# Substitutions in an antibody Fv modelled against a molybdopterin synthase subunit

The starting design was an antibody Fv set against one face of the molybdopterin synthase sulfur carrier subunit from Bursaphelenchus. All structures and outcomes here came from computation, and none was confirmed by experiment.

Target sequence: MPVKVLLFGKAAELAGKKETFLEVHGEIRYETLLSNVFDSLPELNTIRENCVIAVDQKYGSTNEWFHIKDNTEIAIIPPLSGG

Starting design: VH: EVQLVESGGGLIQPGGSLRLSCAASGLTIDDYTFSWVRQAPGKGLEWVSVIFSPTFALYADSVKGRFTISRDNSKNTLYLQMNSLRAEDTAVYYCARHENGLDSWGQGTLVTVSS VL: DIQMTQSPSSLSASVGDRVTITCQASQDILYLLNWYQQKPGKAPKLLIYDADTLHTGVPSRFSGSGSGTDFTFTISSLQPEDIATYYCQQHKYFPLTFGQGTRLEIK

Predicted structure:
Amino acid sequence: MPVKVLLFGKAAELAGKKETFLEVHGEIRYETLLSNVFDSLPELNTIRENCVIAVDQKYGSTNEWFHIKDNTEIAIIPPLSGG
Amino acid sequence: EVQLVESGGGLIQPGGSLRLSCAASGLTIDDYTFSWVRQAPGKGLEWVSVIFSPTFALYADSVKGRFTISRDNSKNTLYLQMNSLRAEDTAVYYCARHENGLDSWGQGTLVTVSS
Amino acid sequence: DIQMTQSPSSLSASVGDRVTITCQASQDILYLLNWYQQKPGKAPKLLIYDADTLHTGVPSRFSGSGSGTDFTFTISSLQPEDIATYYCQQHKYFPLTFGQGTRLEIK
Repeated sequence: MPVKVLLFGKAAELAGKKETFLEVHGEIRYETLLSNVFDSLPELNTIRENCVIAVDQKYGSTNEWFHIKDNTEIAIIPPLSGG
Repeated sequence: EVQLVESGGGLIQPGGSLRLSCAASGLTIDDYTFSWVRQAPGKGLEWVSVIFSPTFALYADSVKGRFTISRDNSKNTLYLQMNSLRAEDTAVYYCARHENGLDSWGQGTLVTVSS
Repeated sequence: DIQMTQSPSSLSASVGDRVTITCQASQDILYLLNWYQQKPGKAPKLLIYDADTLHTGVPSRFSGSGSGTDFTFTISSLQPEDIATYYCQQHKYFPLTFGQGTRLEIK
């Protein structure tokens, strides 16, 4: 089953939607997850460096492992100020 | 004009609970992202929590599992439910809007956790 | 967590002086750094966002610069009303973190 991806602020604006779905499952490091998410959403490339990802409302780090399941929610969080 | 007014602070014993309110005017809270930021007496600023939507919020590790940020759009008000309070939670609590930085702050409400 | 280190922790200067405060991040935060002013007994007030952009209504004597890990806040000509504590704050990563503050006094 695809996994839900929540989009906020500028990310939602650029994508034209507040949620989408991606095929990502199993054990994955933050950096690999970030790459998979943004490769699937090329319309977000202009803000990619500024965004962070949360998994089930936990903010991630470069070396952290995540277990992605069918009920996992991934959030793309853009910069909190405009610019 | 945007205004944020915190209330609900007071003196509480360790282990107690309080709910802080942040009443907003001059904006619709559903349109913006908000944080709670606290400041212990004589100390610096510490981020506590941010709310992005009714179902999505983030918390500092020091409060995770004890505090819940929420909002009631019908009252144009944010809340911080604080449970299992500790002495180290003693601080002035500010609500603040994220627009370009934390550009609007309330006046703060003091929470004192002491025996 | 991103540690934000301000220098100096306190300083005294005369009216009309140029004042400089620095802020160093423990890792690259791009330009995602804000500066706040806090007067005693008051809430913080945003001065500069995203390293160098002056918030609406803030006097032009305030400015900011920098990117990556090293940032500078400057008051070009210190005024008596600038007595305050100044904080930097990064918003690249969660948790959001503030510098420890710089207390500015008038000689």

Numbering is sequential along each chain. Binder residues carry the prefix VH or VL, and unprefixed residues belong to the target.

CDR-H2 lay against Phe8, Ala75, Ile77 and Leu80, and its backbone formed hydrogen bonds with Gln57 and Tyr59. CDR-L3 covered Val52, Tyr59, Ile77, Pro79 and Leu80. CDR-L1 met the helical residues Glu49 and Asn50, while CDR-L2 and CDR-H3 reached Ser81 and Gly82 in the target's C-terminal tail.

Each mutant was compared with the parent sequence, meaning the best design up to that point.

## 1. VL Phe94→Ile

VL Phe94, in CDR-L3, rested against Val52, Tyr59, Ile77 and Leu80. The Ile mutant was predicted to bind more weakly. It kept only Tyr59, adding a backbone hydrogen bond there. The shorter, branched side chain probably could not span the hydrophobic patch that the ring had covered.

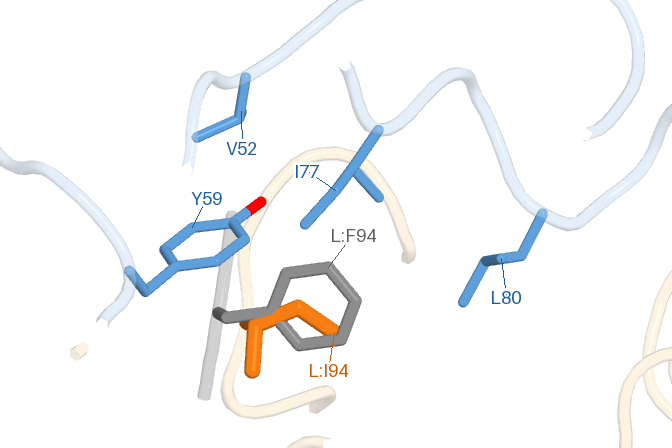
VL Phe94→Ile beside Val52, Tyr59, Ile77 and Leu80, with the old side chain gray, the new one orange and target residues blue. Throughout, dashed lines are the polar contacts of just the one model drawn; the text goes by what most predictions agree on, which may be fewer bonds.

## 2. VL Pro95→Met

The neighboring VL Pro95 lay against Tyr59. Methionine was strongly disfavored by the calculation, and the complex could not be modelled reliably. Proline restricts the backbone, so its removal may have loosened the turn that presents VL Phe94.

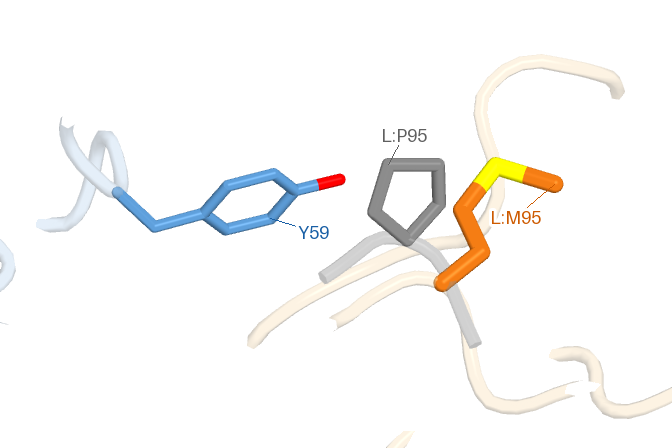
VL Pro95→Met near Tyr59.

## 3. VH Phe56→Ser

In CDR-H2, VH Phe56 contacted Phe8, Gln57 and Ala75. The Ser mutant underperformed badly in silico, with no dependable binding geometry. A small polar side chain would presumably leave this largely nonpolar strand surface uncovered.

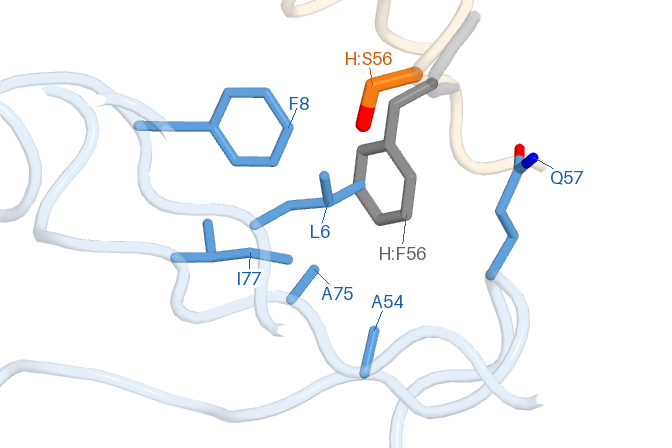
VH Phe56→Ser, laid onto the parent's pose, with Leu6, Phe8, Ala54, Gln57, Ala75 and Ile77.

## 4. VL His91→Asn

VL His91, in CDR-L3, sat against Pro79. The Asn mutant was predicted to bind more tightly and became the parent sequence. Asparagine only grazed Pro79, Leu80 and Ser81, and VL Leu96 eased away from Leu80, so added contact did not explain the gain. A smaller residue may have accommodated the target's tail more easily.

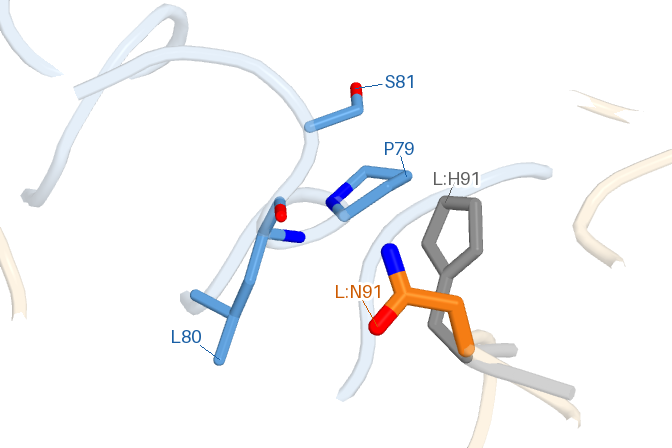
VL His91→Asn beside Pro79, Leu80 and Ser81.

## 5. VH Ser53→Asn

VH Ser53, in CDR-H2, made only glancing contact with Phe8. Its replacement by asparagine was far inferior by the score, and the placement of the Fv became uncertain. So light a contact hardly accounted for this, although the larger amide might have crowded the loop or altered its turn.

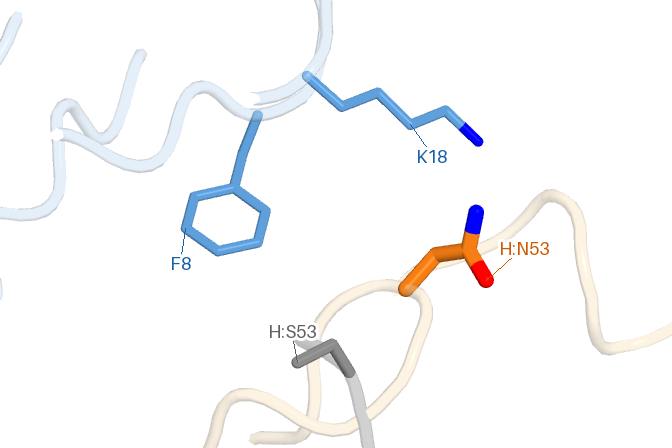
VH Ser53→Asn near Phe8 and Lys18.

## 6. VH Phe56→Tyr

In the parent sequence, VH Phe56 touched Leu6, Phe8, Gln57 and Ala75. The Tyr mutant was predicted to bind much more weakly. All four contacts persisted, leaving the loss unexplained by them. One possibility was the cost of burying a hydroxyl without a good partner, which would agree with serine in suggesting a need for a large, wholly nonpolar residue.

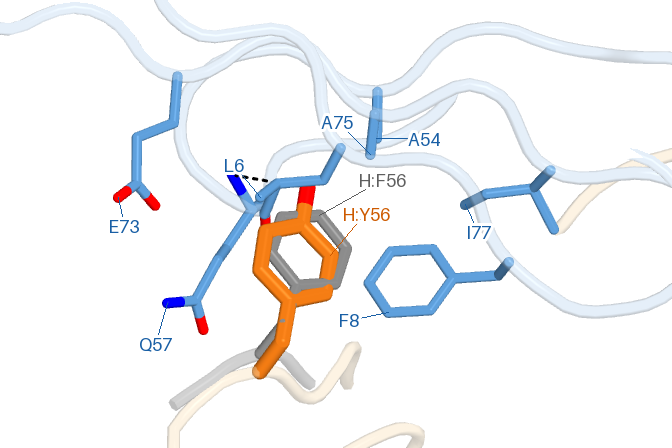
VH Phe56→Tyr among Leu6, Phe8, Ala54, Gln57, Glu73, Ala75 and Ile77.

## 7. VH Phe52→His

VH Phe52, also in CDR-H2, was seated against Phe8, Ile77 and Leu80. The calculation heavily disfavored histidine and gave no trustworthy arrangement of the complex. The polar imidazole was probably a poor match for three hydrocarbon side chains, none of which could satisfy its nitrogens.

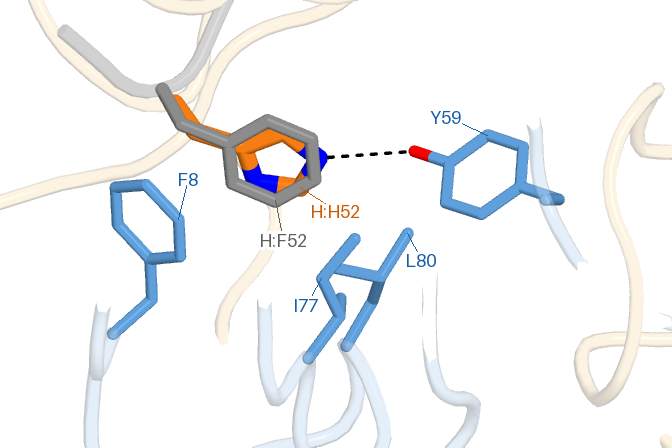
VH Phe52→His with Phe8, Tyr59, Ile77 and Leu80.

## 8. VH Phe52→Leu and VH Leu58→Arg

This mutant altered both the contact of VH Phe52 with Phe8, Ile77 and Leu80 and that of VH Leu58 with Gln57 and Tyr59. It underperformed by a wide margin in silico and could not be positioned with confidence. Leucine may have lacked reach, or arginine may have placed a positive charge near Lys58, but the two effects were not separable.

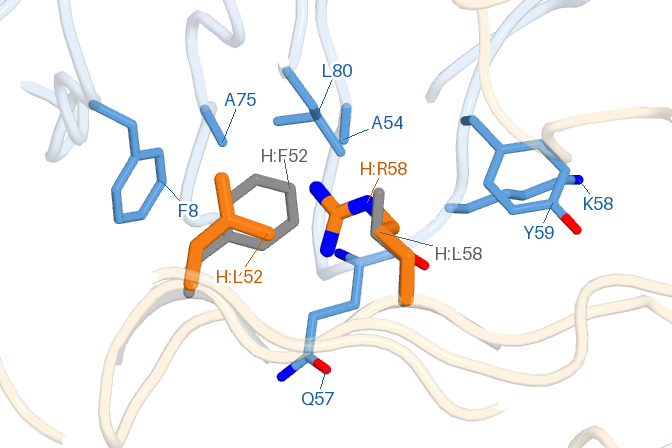
VH Phe52→Leu and VH Leu58→Arg, laid onto the parent's pose, with Phe8, Ala54, Gln57, Lys58, Tyr59, Ala75 and Leu80.

## 9. VH Thr33→Val and VL Leu30→Arg

VH Thr33, in CDR-H1, brushed Leu80, while VL Leu30, in CDR-L1, leaned on Glu49 and Asn50. The double mutant outperformed the parent sequence in silico, and both substitutions were carried forward. VH Val33 had no persistent target contact, whereas VL Arg30 kept both neighbors and added a hydrogen bond to Asn50. Arginine plausibly suited this polar, acidic site, although neither substitution was tested alone.

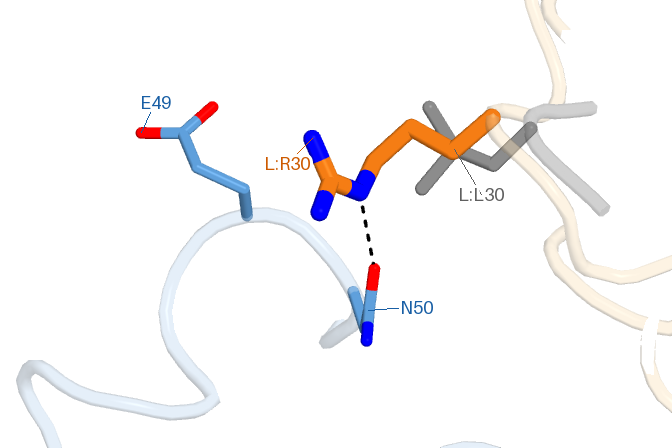
VL Leu30→Arg beside Glu49 and Asn50.

## 10. VH Gly101→Arg

VH Gly101, in CDR-H3, had no lasting contact with the target. The Arg mutant was inferior by the score. Arginine found no partner either, and VL Arg30 lost its packing against Asn50. The effect was presumably indirect, perhaps through the shape of CDR-H3, since glycine permits backbone angles that other residues resist.

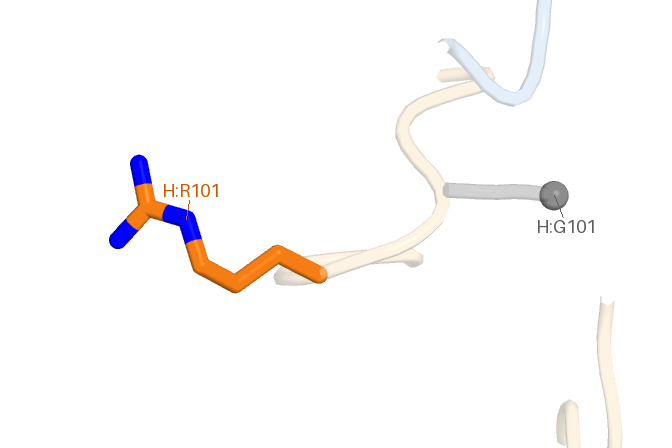
VH Gly101→Arg, with the parent laid onto the mutant's pose and no target residue near enough to be drawn.

## 11. VH Phe52→Met

VH Phe52 still occupied the patch formed by Phe8, Ile77 and Leu80. Methionine was favored by the calculation and entered the parent sequence. It retained all three contacts, and VH Val50 now also met Leu80, although VL Arg30 no longer packed against Asn50. Being nonpolar, long and unbranched, methionine may have conformed to the patch better than a rigid ring.

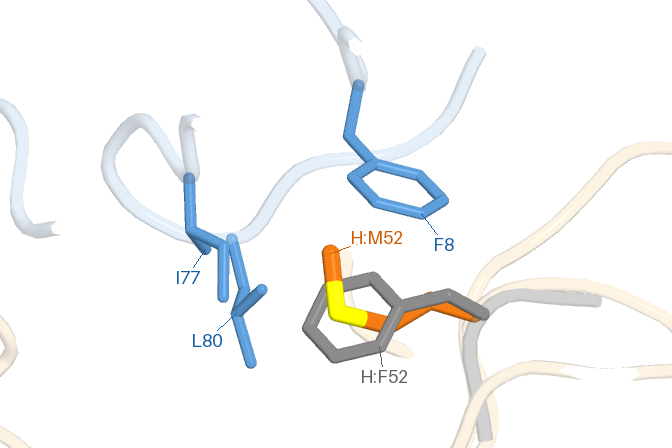
VH Phe52→Met against Phe8, Ile77 and Leu80.

## 12. VH Met52→Tyr and VL Asn91→His

VH Met52 contacted Phe8, Ile77 and Leu80, and VL Asn91 lightly touched Pro79 and Leu80. Substituting both gave a mutant predicted to bind more weakly. VH Tyr52 kept the same three partners, VL His91 hydrogen-bonded to the Leu80 backbone, and VL Lys92 gained contact with Asn50. However, VH Val50 left Leu80, VH His98 left Ser81, and VH Asp31 lost a backbone hydrogen bond with Gly83. The bulkier pair may have shifted the tail, with neither substitution individually implicated.

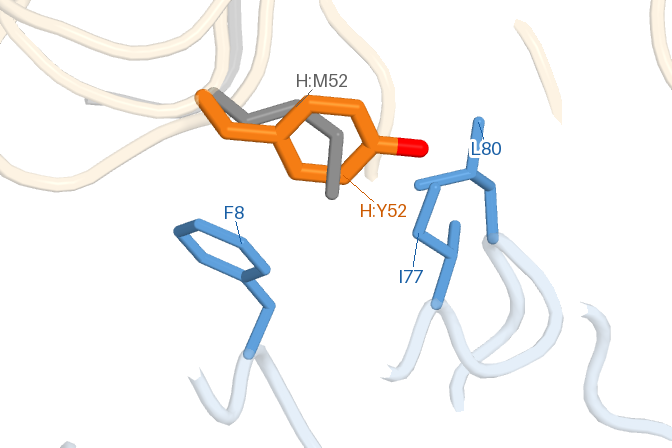
VH Met52→Tyr against Phe8, Ile77 and Leu80.

## 13. VL Leu96→Ala

VL Leu96, in CDR-L3, was by now only marginally in contact with Leu80. The Ala mutant was markedly inferior by the score and had no stable target contact at this position. The penalty seemed too large for that loss alone. This residue typically lies between VH and VL, so shortening it may have undermined the surface beneath Leu80.

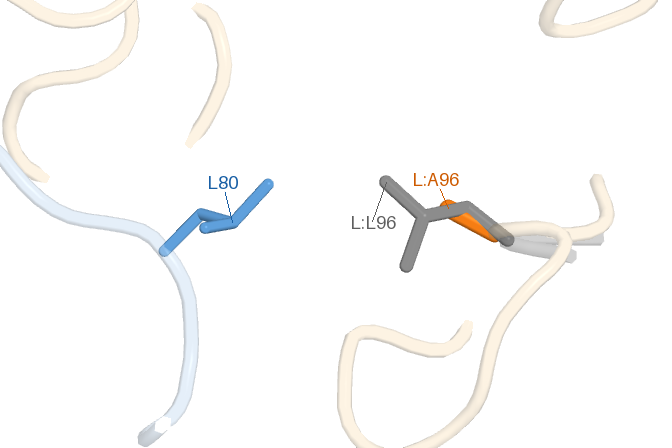
VL Leu96→Ala near Leu80.

## 14. VH Glu99→Tyr and VL Pro95→Ile

VH Glu99, in CDR-H3, shared a backbone hydrogen bond with Gly82, and VL Pro95 rested on Tyr59. The calculation strongly disfavored the double mutant, leaving its binding mode unresolved. Removal of the proline could have sufficed, given the earlier result with methionine, so the effect of VH Tyr99 remained unknown.

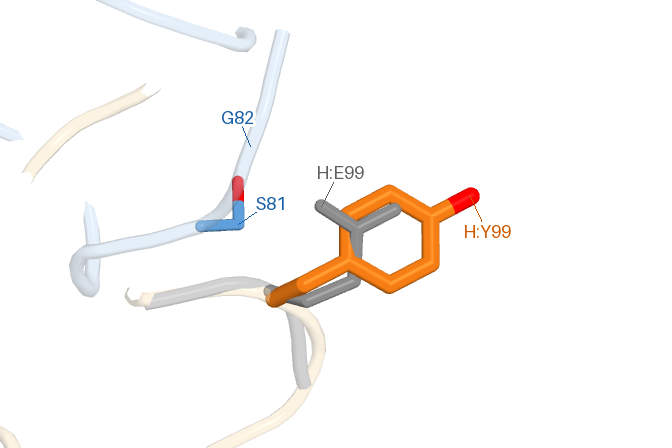
VH Glu99→Tyr, laid onto the parent's pose, near Ser81 and Gly82.

## 15. VH Ala57→Tyr

VH Ala57, in CDR-H2, bonded to Gln57 through its backbone. The Tyr mutant underperformed in silico. The hydrogen bond survived and the ring settled against Gln57, but VH Leu58 lost contact with Tyr59. The added bulk may have disturbed the fit of the adjoining residues.

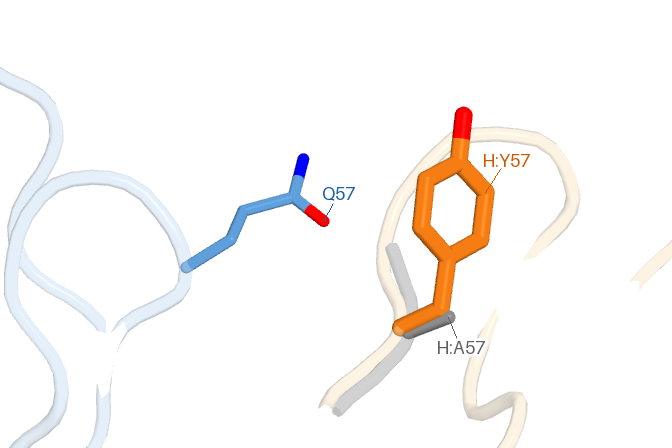
VH Ala57→Tyr beside Gln57.

## 16. VH Ala57→Asn and VL Arg30→Lys

Here the backbone of VH Ala57 held Gln57, while VL Arg30 lay against Glu49 and hydrogen-bonded to Asn50. The double mutant was predicted to bind far more weakly. VH Asn57 preserved the backbone bond, VL Lys30 traded the Asn50 bond for a salt bridge with Glu49, and VL Tyr31 gained packing on Asn50. These changes did not readily explain so large a decline, which could have arisen from either substitution.

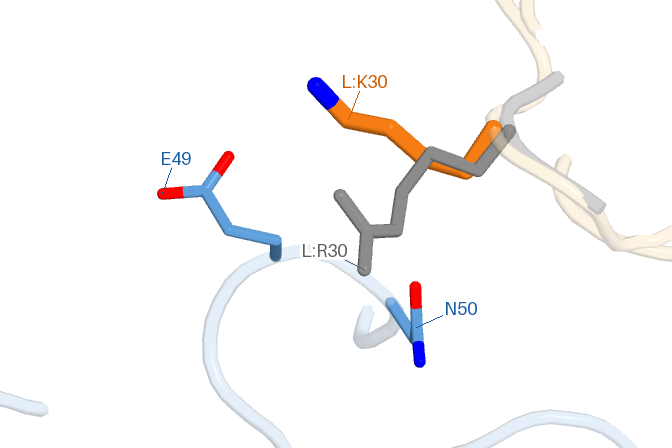
VL Arg30→Lys beside Glu49 and Asn50.

## Final design and preferences of the target

The best design overall was mutant 11, which carried VH Thr33→Val, VH Phe52→Met, VL Leu30→Arg and VL His91→Asn. It was predicted to bind far more tightly than the starting design, and its interface was modelled with confidence.

Final design: VH: EVQLVESGGGLIQPGGSLRLSCAASGLTIDDYVFSWVRQAPGKGLEWVSVIMSPTFALYADSVKGRFTISRDNSKNTLYLQMNSLRAEDTAVYYCARHENGLDSWGQGTLVTVSS VL: DIQMTQSPSSLSASVGDRVTITCQASQDIRYLLNWYQQKPGKAPKLLIYDADTLHTGVPSRFSGSGSGTDFTFTISSLQPEDIATYYCQQNKYFPLTFGQGTRLEIK

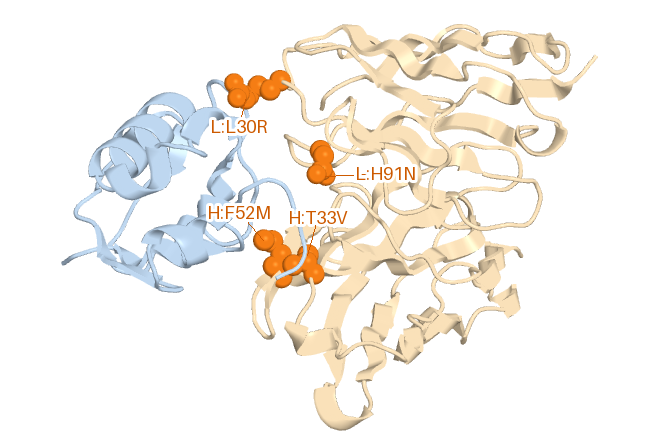
The final complex, with the target pale blue, the binder pale orange and side chains that differ from the start shown as orange spheres.

The predictions favored large nonpolar side chains over the surface formed by Leu6, Phe8, Val52, Ala75, Ile77 and Leu80. Methionine was preferred at VH 52, ahead of phenylalanine, with phenylalanine at both VH 56 and VL 94. VL Pro95 and VL Leu96 appeared to support this core.

Around it, the favored design used backbone hydrogen bonds, from CDR-H2 to Gln57 and Tyr59 and from CDR-H1 and CDR-H3 to Gly83 and Gly82, respectively. Compact residues were preferred at VH Ser53, VH Ala57, VH Gly101 and VL Asn91. Arginine at VL 30 appeared to suit Glu49 and Asn50, although it was favored only in combination with VH Val33.

The calculations argued against polar groups at VH 52 and 56, shorter side chains at VL 94 and 96, loss of the CDR-L3 proline, and added bulk at the compact positions. A new hydrogen bond or salt bridge did not by itself signal tighter predicted binding.